Tuning an antibody against a winged helix-turn-helix regulator

The surface this antibody covers is a patch of helices, short strands and connecting loops, where hydrophobic side chains lie among polar and charged ones. It belongs to a winged helix-turn-helix transcriptional regulator from Candidatus Saccharibacteria bacterium, and the sequence shown may be just one domain of that protein.

Target sequence: MIKTNNVEILKALADETRLRLLSKIVDSKRPTLTCEIIDSCASFLELSQPTISHHINKLVLAGILNEHKQSKQKAYTLNFMLLESIGIDIAKLSNQ

Starting antibody Fv, heavy and light variable domains: VH: EVQLVESGGGLVQPGGSLRLSCAASGFTLSNYYTHWVRQAPGKGLEWVGLIKPRLGVIIYDPKFQDRATISADNSKNTAYLQMNSLRAEDTAVYYCARQEQLLIDYWGQGTLVTVSS VL: DIQMTQSPSSLSASVGDRVTITCRASRDIRKFLNWYQQKPGKAPKVLIYYADLLEEGVPSRFSGSGSGTDYTLTISSLQPEDFATYYCLQNYRAPLTFGQGTKVEIK

The two are predicted to dock like this:
């Protein structure tokens, strides 16, 4: 149970695109709207919006991102409590 | 309608044990963090721990970890808090509460545990 | 563990007064700070989450602010129904910790 969850978290983090997405979120002081993430990361990563959304969904399913609905948009914050509980400092991991 | 109902409180002697239940309705408990929070009479709120069954996550405040066990039964849509080696200072109202996203929003009405000889 | 120091522990104010309650965290909690209202015999009710976001259905006289270690709940014009005890909660890291509470009494 806990071991399976830790593996899924690590699999979700083991991707360069997802780490770059997380670097954009890591210093957020408010929930980040999907359009803000997609616009910023589509230009930065040269990826399509469906591709960015796919990566966001993987992070949400693993519990790494908290998803919050704001109007017609989705917003995200890092789940520091979950990551700390398994010994992950996401700010260090997502920076080079 | 989202509801949480705690039960299993009562009078217990020092050194005794108790298992509290948190029955959920209107949502699938295993998909959410469920928190246990207690409040001694006339005192503030104190976090005990949490569970999210689908993620396999259980976290305790370290001061309870040696004598508390948090669990869930998904078939009954119910979370549990087992407390052992009870002391007078464990006398409190015990709440369970659901976390949705950033919020611990839905609270039960609480169940009173009294530890007295 | 992250200690939350809430002040004042109690206050008395008149209807219409502006009331300010503060919480200071022992370390940066990155705005993972909720404010709760609790009336006697009742479970807590969330007012503010993520430091400054107002929960749906909560009157606009309630507002939150702050970042880093210092956070504030403001009631812009105190009403009779605002007599309660107020708690901050950090949900940045486990164990989750509450402030000691602020009892607001109406003169």
């Amino acid at each position: 149970m806990i071991k399976t969850n830790n593996v899924e978290i690590l699999k979700a983090l083991a991707d360069e695109t997802r780490l770059r997405l997380l670097s954009k979120i890591v210093d957020s002081k408010r929930p980040t709207l999907t359009c803000e993430i997609i616009d910023s990361c589509a230009s930065f990563l040269e990826l399509s919006q469906p591709t960015i959304s796919h990566h966001i969904n993987k992070l949400v399913l693993a519990g790494i991102l908290n998803e919050h609905k704001q109007s017609k948009q989705k917003a995200y914050t890092l789940n520091f409590m979950l990551l700390e509980s398994i010994g992950i400092d996401i700010a260090k991991l997502s920076n080079q | 309608e989202v509801q949480l109902v705690e039960s299993g409180g009562g009078l217990v002697q020092p050194g005794g044990s108790l298992r509290l239940s948190c029955a959920a309705s209107g949502f699938t408990l295993s998909n959410y963090y469920t928190h246990w929070v207690r409040q001694a009479p006339g005192k503030g709120l104190e976090w005990v721990g949490l569970i999210k069954p689908r993620l396999g996550v259980i976290i305790y405040d370290p001061k309870f970890q040696d004598r508390a066990t948090i669990s869930a039964d998904n078939s009954k849509n119910t979370a549990y808090l087992q407390m052992n080696s009870l002391r007078a200072e464990d006398t409190a109202v015990y709440y369970c509460a659901r976390q949705e996203q950033l919020l611990i929003d839905y609270w039960g009405q609480g169940t009173l545990v009294t530890v007295s000889s | 563990d992250i200690q939350m120091t809430q002040s004042p522990s109690s206050l008395s104010a008149s209807v219409g007064d502006r009331v300010t309650i503060t919480c200071r965290a022992s370390r940066d909690i990155r705005k993972f700070l909720n404010w709760y209202q609790q009336k006697p015999g009742k479970a807590p009710k969330v007012l503010i989450y993520y430091a400054d976001l107002l929960e749906e259905g909560v009157p606009s006289r309630f507002s939150g602010s702050g970042s880093g270690t210092d956070y504030t709940l403001t009631i812009s014009s105190l009403q009779p129904e605002d007599f309660a005890t107020y708690y901050c909660l950090q949900n940045y890291r486990a164990p989750l910790t509450f402030g000691q509470g602020t009892k607001v009494e109406i003169k």

All structures and binding changes described here are computed, and none is measured. Residues are numbered sequentially along each chain, without a standard antibody scheme. Each trial is compared with the parent sequence, meaning the best design up to that point.

Trial 1. Heavy-chain Y33I/G56R is predicted to impair binding. The changes trade an aromatic ring in CDR-H1 for a branched aliphatic group and put a long, positive side chain in place of a CDR-H2 glycine. Neither the starting antibody nor the variant can be placed reliably on the target, so contacts offer no explanation. The starting sequence remains the parent.

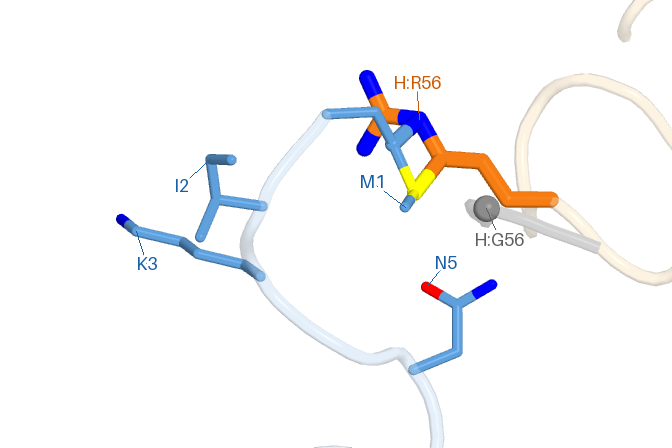
Heavy-chain G56R is shown with target M1, I2, K3 and N5, with the old residue in gray, the new one in orange and the target's residues in blue. Each close-up shows one of several predicted models, with close polar atoms joined by dashes; the description keeps to bonds found in a majority of the models.

Trial 2. Heavy-chain E100D with light-chain E55D is predicted to be beneficial. Each change, in CDR-H3 and CDR-L2 respectively, shortens an acidic side chain by one carbon while keeping its charge. Neither aspartate touches the target consistently. The effect may be indirect, through the shape of the loops, and cannot be assigned to one position. Both changes enter the parent sequence.

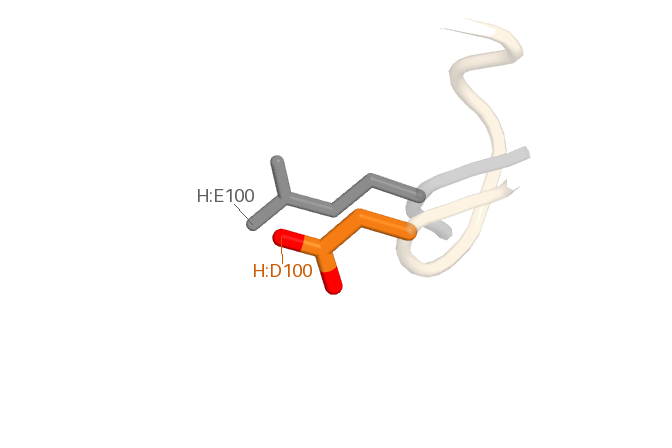
Heavy-chain E100D is shown with no target residue near enough to draw.

Trial 3. Light-chain Y50T is predicted to be deleterious. In the parent, this CDR-L2 tyrosine rests against target R30, P31 and T77, whereas the variant has no dependable placement. A flat ring can cover a proline and the aliphatic stem of an arginine, and threonine, although it keeps a hydroxyl, is probably too short to do so. The tyrosine stays.

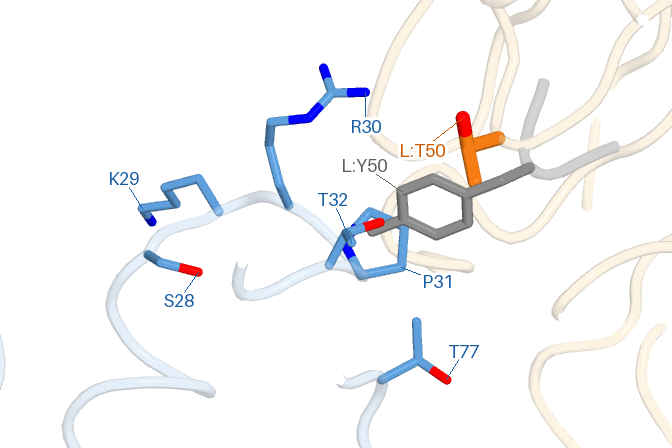
Light-chain Y50T is shown among target S28, K29, R30, P31, T32 and T77.

Trial 4. Heavy-chain K52H is predicted to improve binding. Neither lysine nor histidine makes a lasting target contact from this CDR-H2 position, but the neighbors gain some: heavy-chain R54 now hydrogen bonds to the backbone of target L61, and heavy-chain L55 lies against target G63. The more compact, mostly uncharged histidine may help the loop settle against the target. It is carried forward.

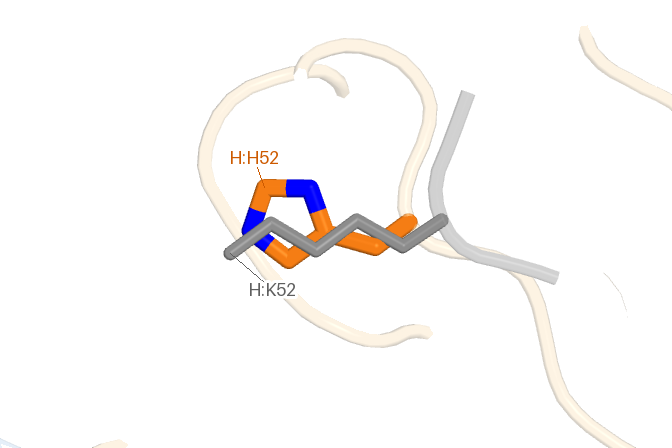
Heavy-chain K52H is shown with no target residue in close range.

Trial 5. Heavy-chain L55E with light-chain L53N is predicted to impair binding severely. In the parent, the heavy-chain leucine covers target G63 and the light-chain leucine, in CDR-L2, covers target P31. With both made polar, the modelled complex loses its definition. Glycine and proline offer no side-chain hydrogen bonds to repay the burial of a polar group, so either change could be responsible. Both leucines are retained.

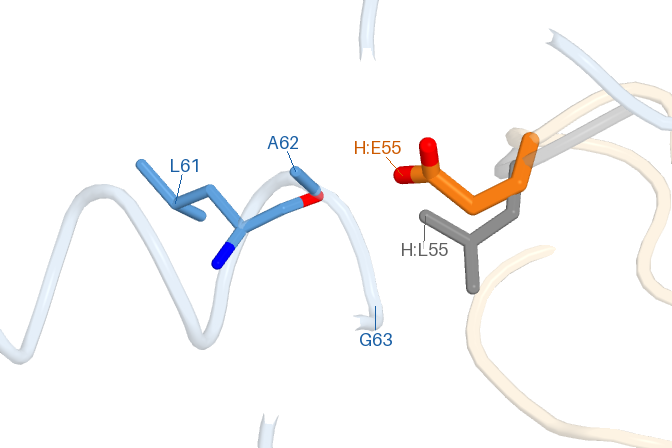
Heavy-chain L55E is laid onto the parent's pose, beside target L61, A62 and G63.

Trial 6. Light-chain L33V is predicted to be neutral. This CDR-L1 position has no persistent contact with the target as either leucine or valine, and a slightly smaller hydrophobic side chain appears to be tolerated. The parent sequence is unchanged.

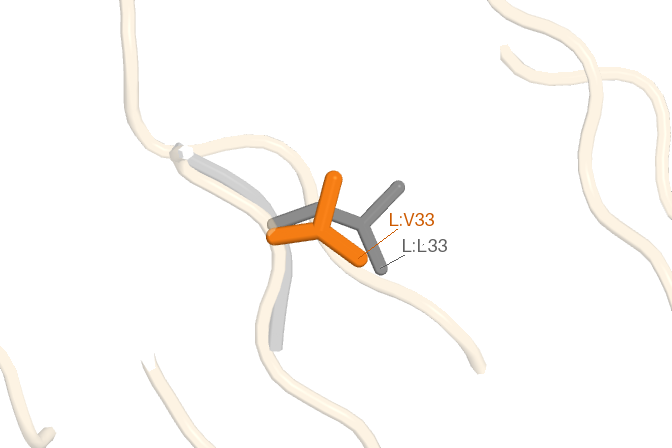
Light-chain L33V is shown with no target residue close enough to include.

Trial 7. Light-chain F32R/Y92F is predicted to be strongly deleterious. In the parent, F32 of CDR-L1 lies against target T77 and F80, while Y92 of CDR-L3 also meets target F80 and forms a backbone-to-backbone hydrogen bond with target M81. The variant's position on the target is uncertain. Putting a charge into this aromatic cluster seems more disruptive than removing a hydroxyl, but the trial does not separate the two. Neither change is kept.

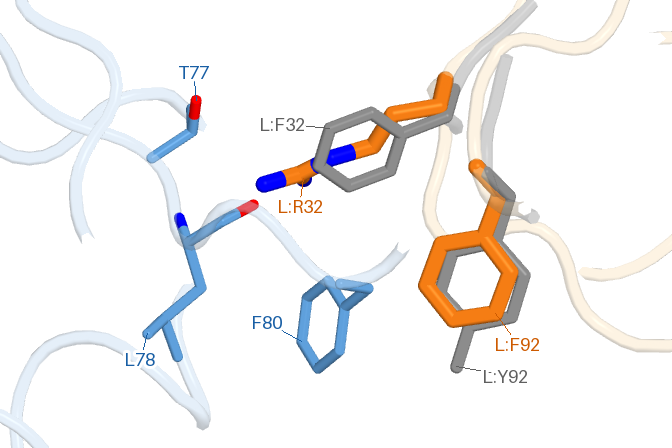
Light-chain F32R/Y92F is overlaid on the parent's pose, with target T77, L78 and F80.

Trial 8. Heavy-chain R54Y is predicted to impair binding greatly. The CDR-H2 arginine hydrogen bonds to the backbone of target L61, and with tyrosine no reliable arrangement of the complex emerges. Arginine's flexible reach and hydrogen-bond donors suit a backbone carbonyl, which a rigid ring may be unable to approach in the same way. The arginine remains.

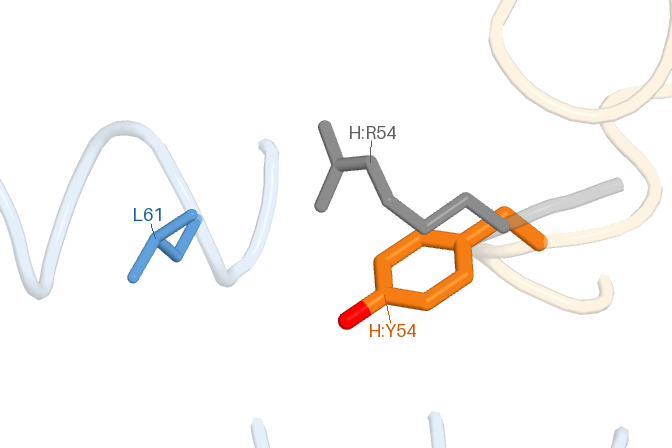
Heavy-chain R54Y is shown next to target L61.

Trial 9. Heavy-chain L50F with light-chain R93K is predicted to be neutral. Phenylalanine in CDR-H2 contacts target M81 as leucine does, and lysine in CDR-L3 preserves both the packing and the salt bridge with target E84. Nearby, heavy-chain Q101 leaves target H68 and, along with heavy-chain L102, meets target N66. Each replacement keeps the chemistry its partner suits, hydrophobic for the methionine and positive for the glutamate, which probably explains the tolerance. Neither is adopted.

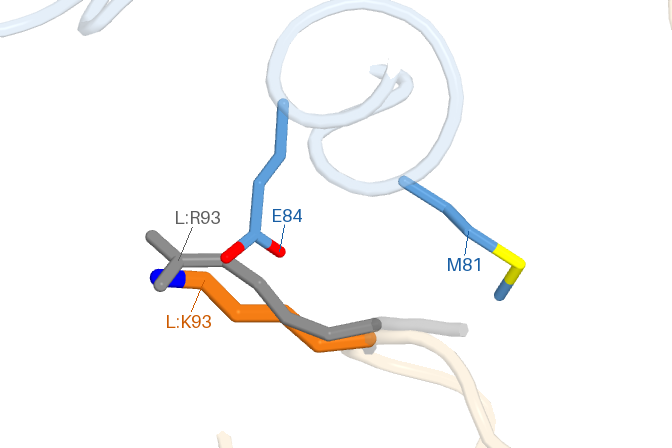
Light-chain R93K is shown with target M81 and E84.

Trial 10. Heavy-chain I58L is predicted to leave binding about the same. The CDR-H2 isoleucine only grazes target M1, I2 and K3, whereas leucine settles against M1. Heavy-chain L102 also reaches target N66, but heavy-chain V57 leaves target L82, and light-chain K31 loses its hydrogen bond to the backbone of target K29. These gains and losses may cancel, and the parent sequence stands.

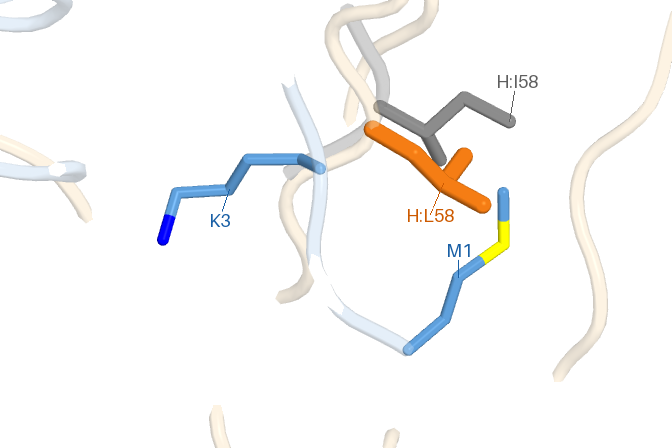
Heavy-chain I58L is shown beside target M1 and K3.

Trial 11. Heavy-chain G56L/I58D is predicted to be neutral. Both original residues merely brush the target's N-terminal stretch. The new leucine contacts target T4, the aspartate forms a salt bridge with target K3, and heavy-chain L102 again meets target N66. Added contacts need not bring a predicted gain, perhaps because a chain end is often mobile and an exposed salt bridge competes with water. The changes are set aside.

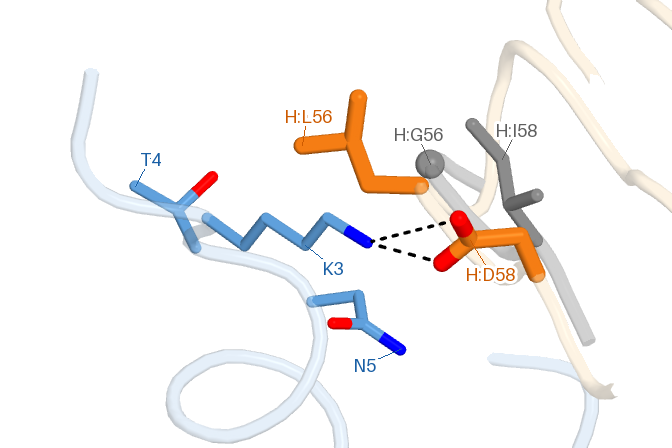
Heavy-chain G56L/I58D is shown with target K3, T4 and N5.

Trial 12. Light-chain K31G/L33V is predicted to improve binding greatly. Glycine gives up the lysine's hydrogen bond to the backbone of target K29, and neither new CDR-L1 residue holds a target contact. Instead, light-chain R30 gains a hydrogen bond to the backbone of target S28, and heavy-chain L102 packs against target N66 and T77. Some packing is lost: heavy-chain V57 from target L82, heavy-chain Q101 from target H68, and light-chain Y50 from target P31. Since L33V alone is predicted to be neutral on this same parent, K31G is the likely driver, though the two may cooperate. Glycine may let the loop fit more closely, and it removes a positive charge near target K29 and R30. Both changes join the parent sequence.

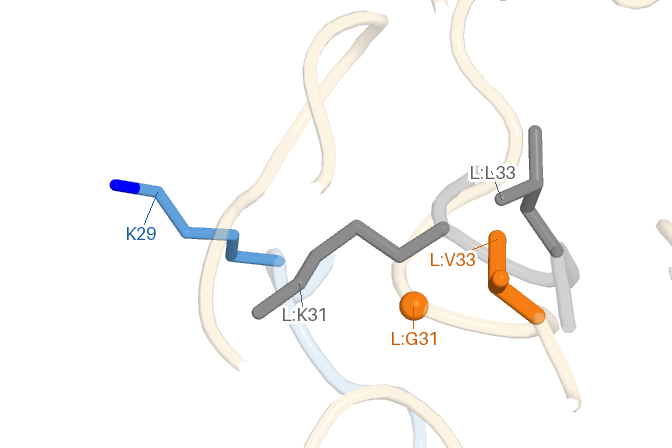
Light-chain K31G/L33V is shown with target K29.

Trial 13. Light-chain F32V is predicted to be highly deleterious. Phenylalanine spans target P31, T77 and F80, but valine reaches only F80, and the antibody shifts on the target. Heavy-chain Y33, V57 and I58 find new contacts with target M81, T4 and K3, respectively, while heavy-chain R54, I59 and Q101 lose theirs with target N5, S85 and E67. Hydrophobicity alone seems insufficient here, and the breadth of the ring probably helps set the antibody's orientation. Phenylalanine is retained.

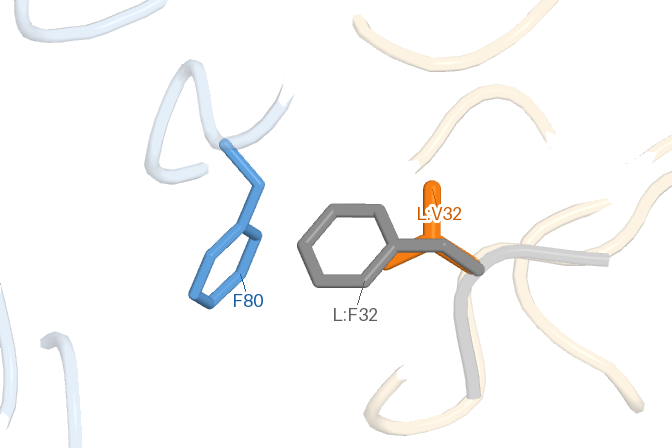
Light-chain F32V is shown by target F80, with the parent antibody laid onto the new pose.

Trial 14. Light-chain R30E is predicted to impair binding sharply. This CDR-L1 arginine hydrogen bonds to the backbone of target V26 and S28 and lies against target P31 and F80, whereas glutamate keeps only a glancing contact with F80. Light-chain Y50 regains target P31 but loses hydrogen bonds to target R30 and T32, and light-chain F32 parts from target P31. A carboxylate cannot donate hydrogen bonds to backbone carbonyls, so the reversal probably loosens the hold on this whole loop. The change is discarded.

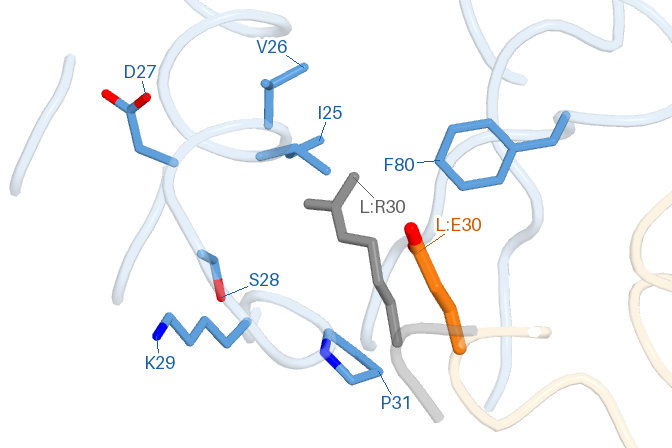
Light-chain R30E is shown among target I25, V26, D27, S28, K29, P31 and F80.

Trial 15. Heavy-chain V57F with light-chain A94F is predicted to be strongly deleterious. The CDR-H2 valine only skims target L82, while its replacement lies on target S85 and I86. In CDR-L3, alanine and phenylalanine both contact target M81. However, heavy-chain R54 loses its hydrogen bond to the backbone of target L61, and light-chain R93 comes away from target F80. One or both rings may wedge the surfaces apart, and neither is kept.

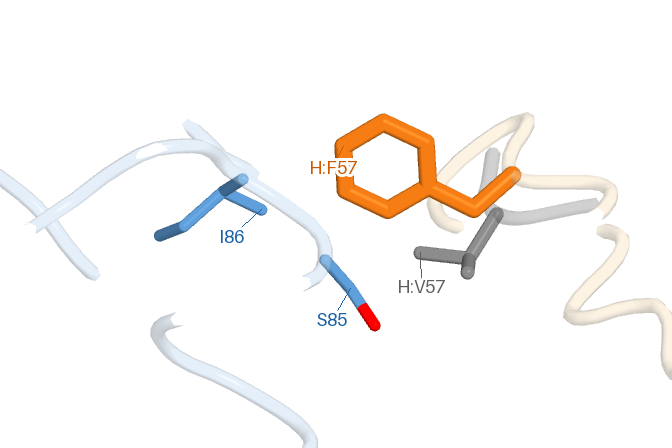
Heavy-chain V57F is shown with target S85 and I86, with the parent antibody overlaid on the new pose.

The best design overall comes from trial 12 and carries heavy-chain K52H/E100D and light-chain K31G/L33V/E55D. It is predicted to bind far better than the starting antibody, and its interface is modelled with confidence.

Final sequence: VH: EVQLVESGGGLVQPGGSLRLSCAASGFTLSNYYTHWVRQAPGKGLEWVGLIHPRLGVIIYDPKFQDRATISADNSKNTAYLQMNSLRAEDTAVYYCARQDQLLIDYWGQGTLVTVSS VL: DIQMTQSPSSLSASVGDRVTITCRASRDIRGFVNWYQQKPGKAPKVLIYYADLLDEGVPSRFSGSGSGTDYTLTISSLQPEDFATYYCLQNYRAPLTFGQGTKVEIK

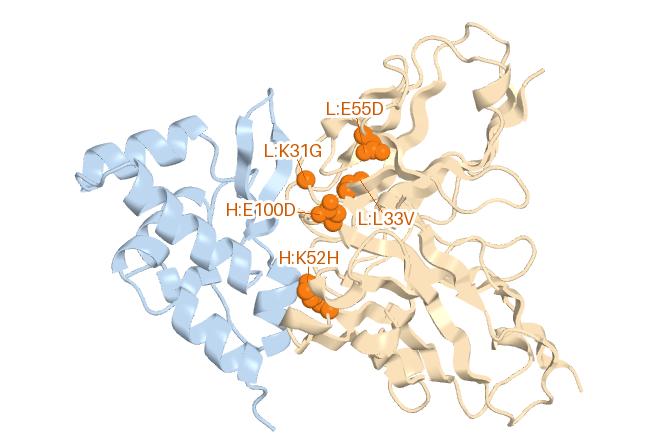
The whole final complex is shown with the target in pale blue, the antibody in pale orange and the side chains that differ from the start as orange spheres.

Against this target, the predictions favor broad aromatic rings at light-chain F32, over target P31, T77 and F80, and at light-chain Y50, against target R30, H68 and T77. They also favor arginines that reach the target's backbone: light-chain R30 at V26 and S28, and heavy-chain R54 at L61. Target M81 suits hydrophobic partners, supplied by heavy-chain L50 and light-chain A94 and L96, while target E84 pairs with a positive residue at light-chain 93, apparently either arginine or lysine. Light-chain Y92 on target F80, the salt bridge from light-chain D52 to target R30, and heavy-chain Q101 and L102 along the strands extend the modelled interface, though none is tested alone.

The predicted gains all come from residues that make no steady target contact themselves, notably histidine at heavy-chain 52 and probably glycine at light-chain 31, so the positions beside the anchors deserve attention. Extra contacts with the target's N-terminus appear to offer little. The predictions argue against shrinking the two aromatic anchors or replacing the two arginines with an acid or a ring. On the evidence of paired changes only, they also disfavor polar residues at heavy-chain 55 and light-chain 53, and bulky rings at heavy-chain 57 and light-chain 94.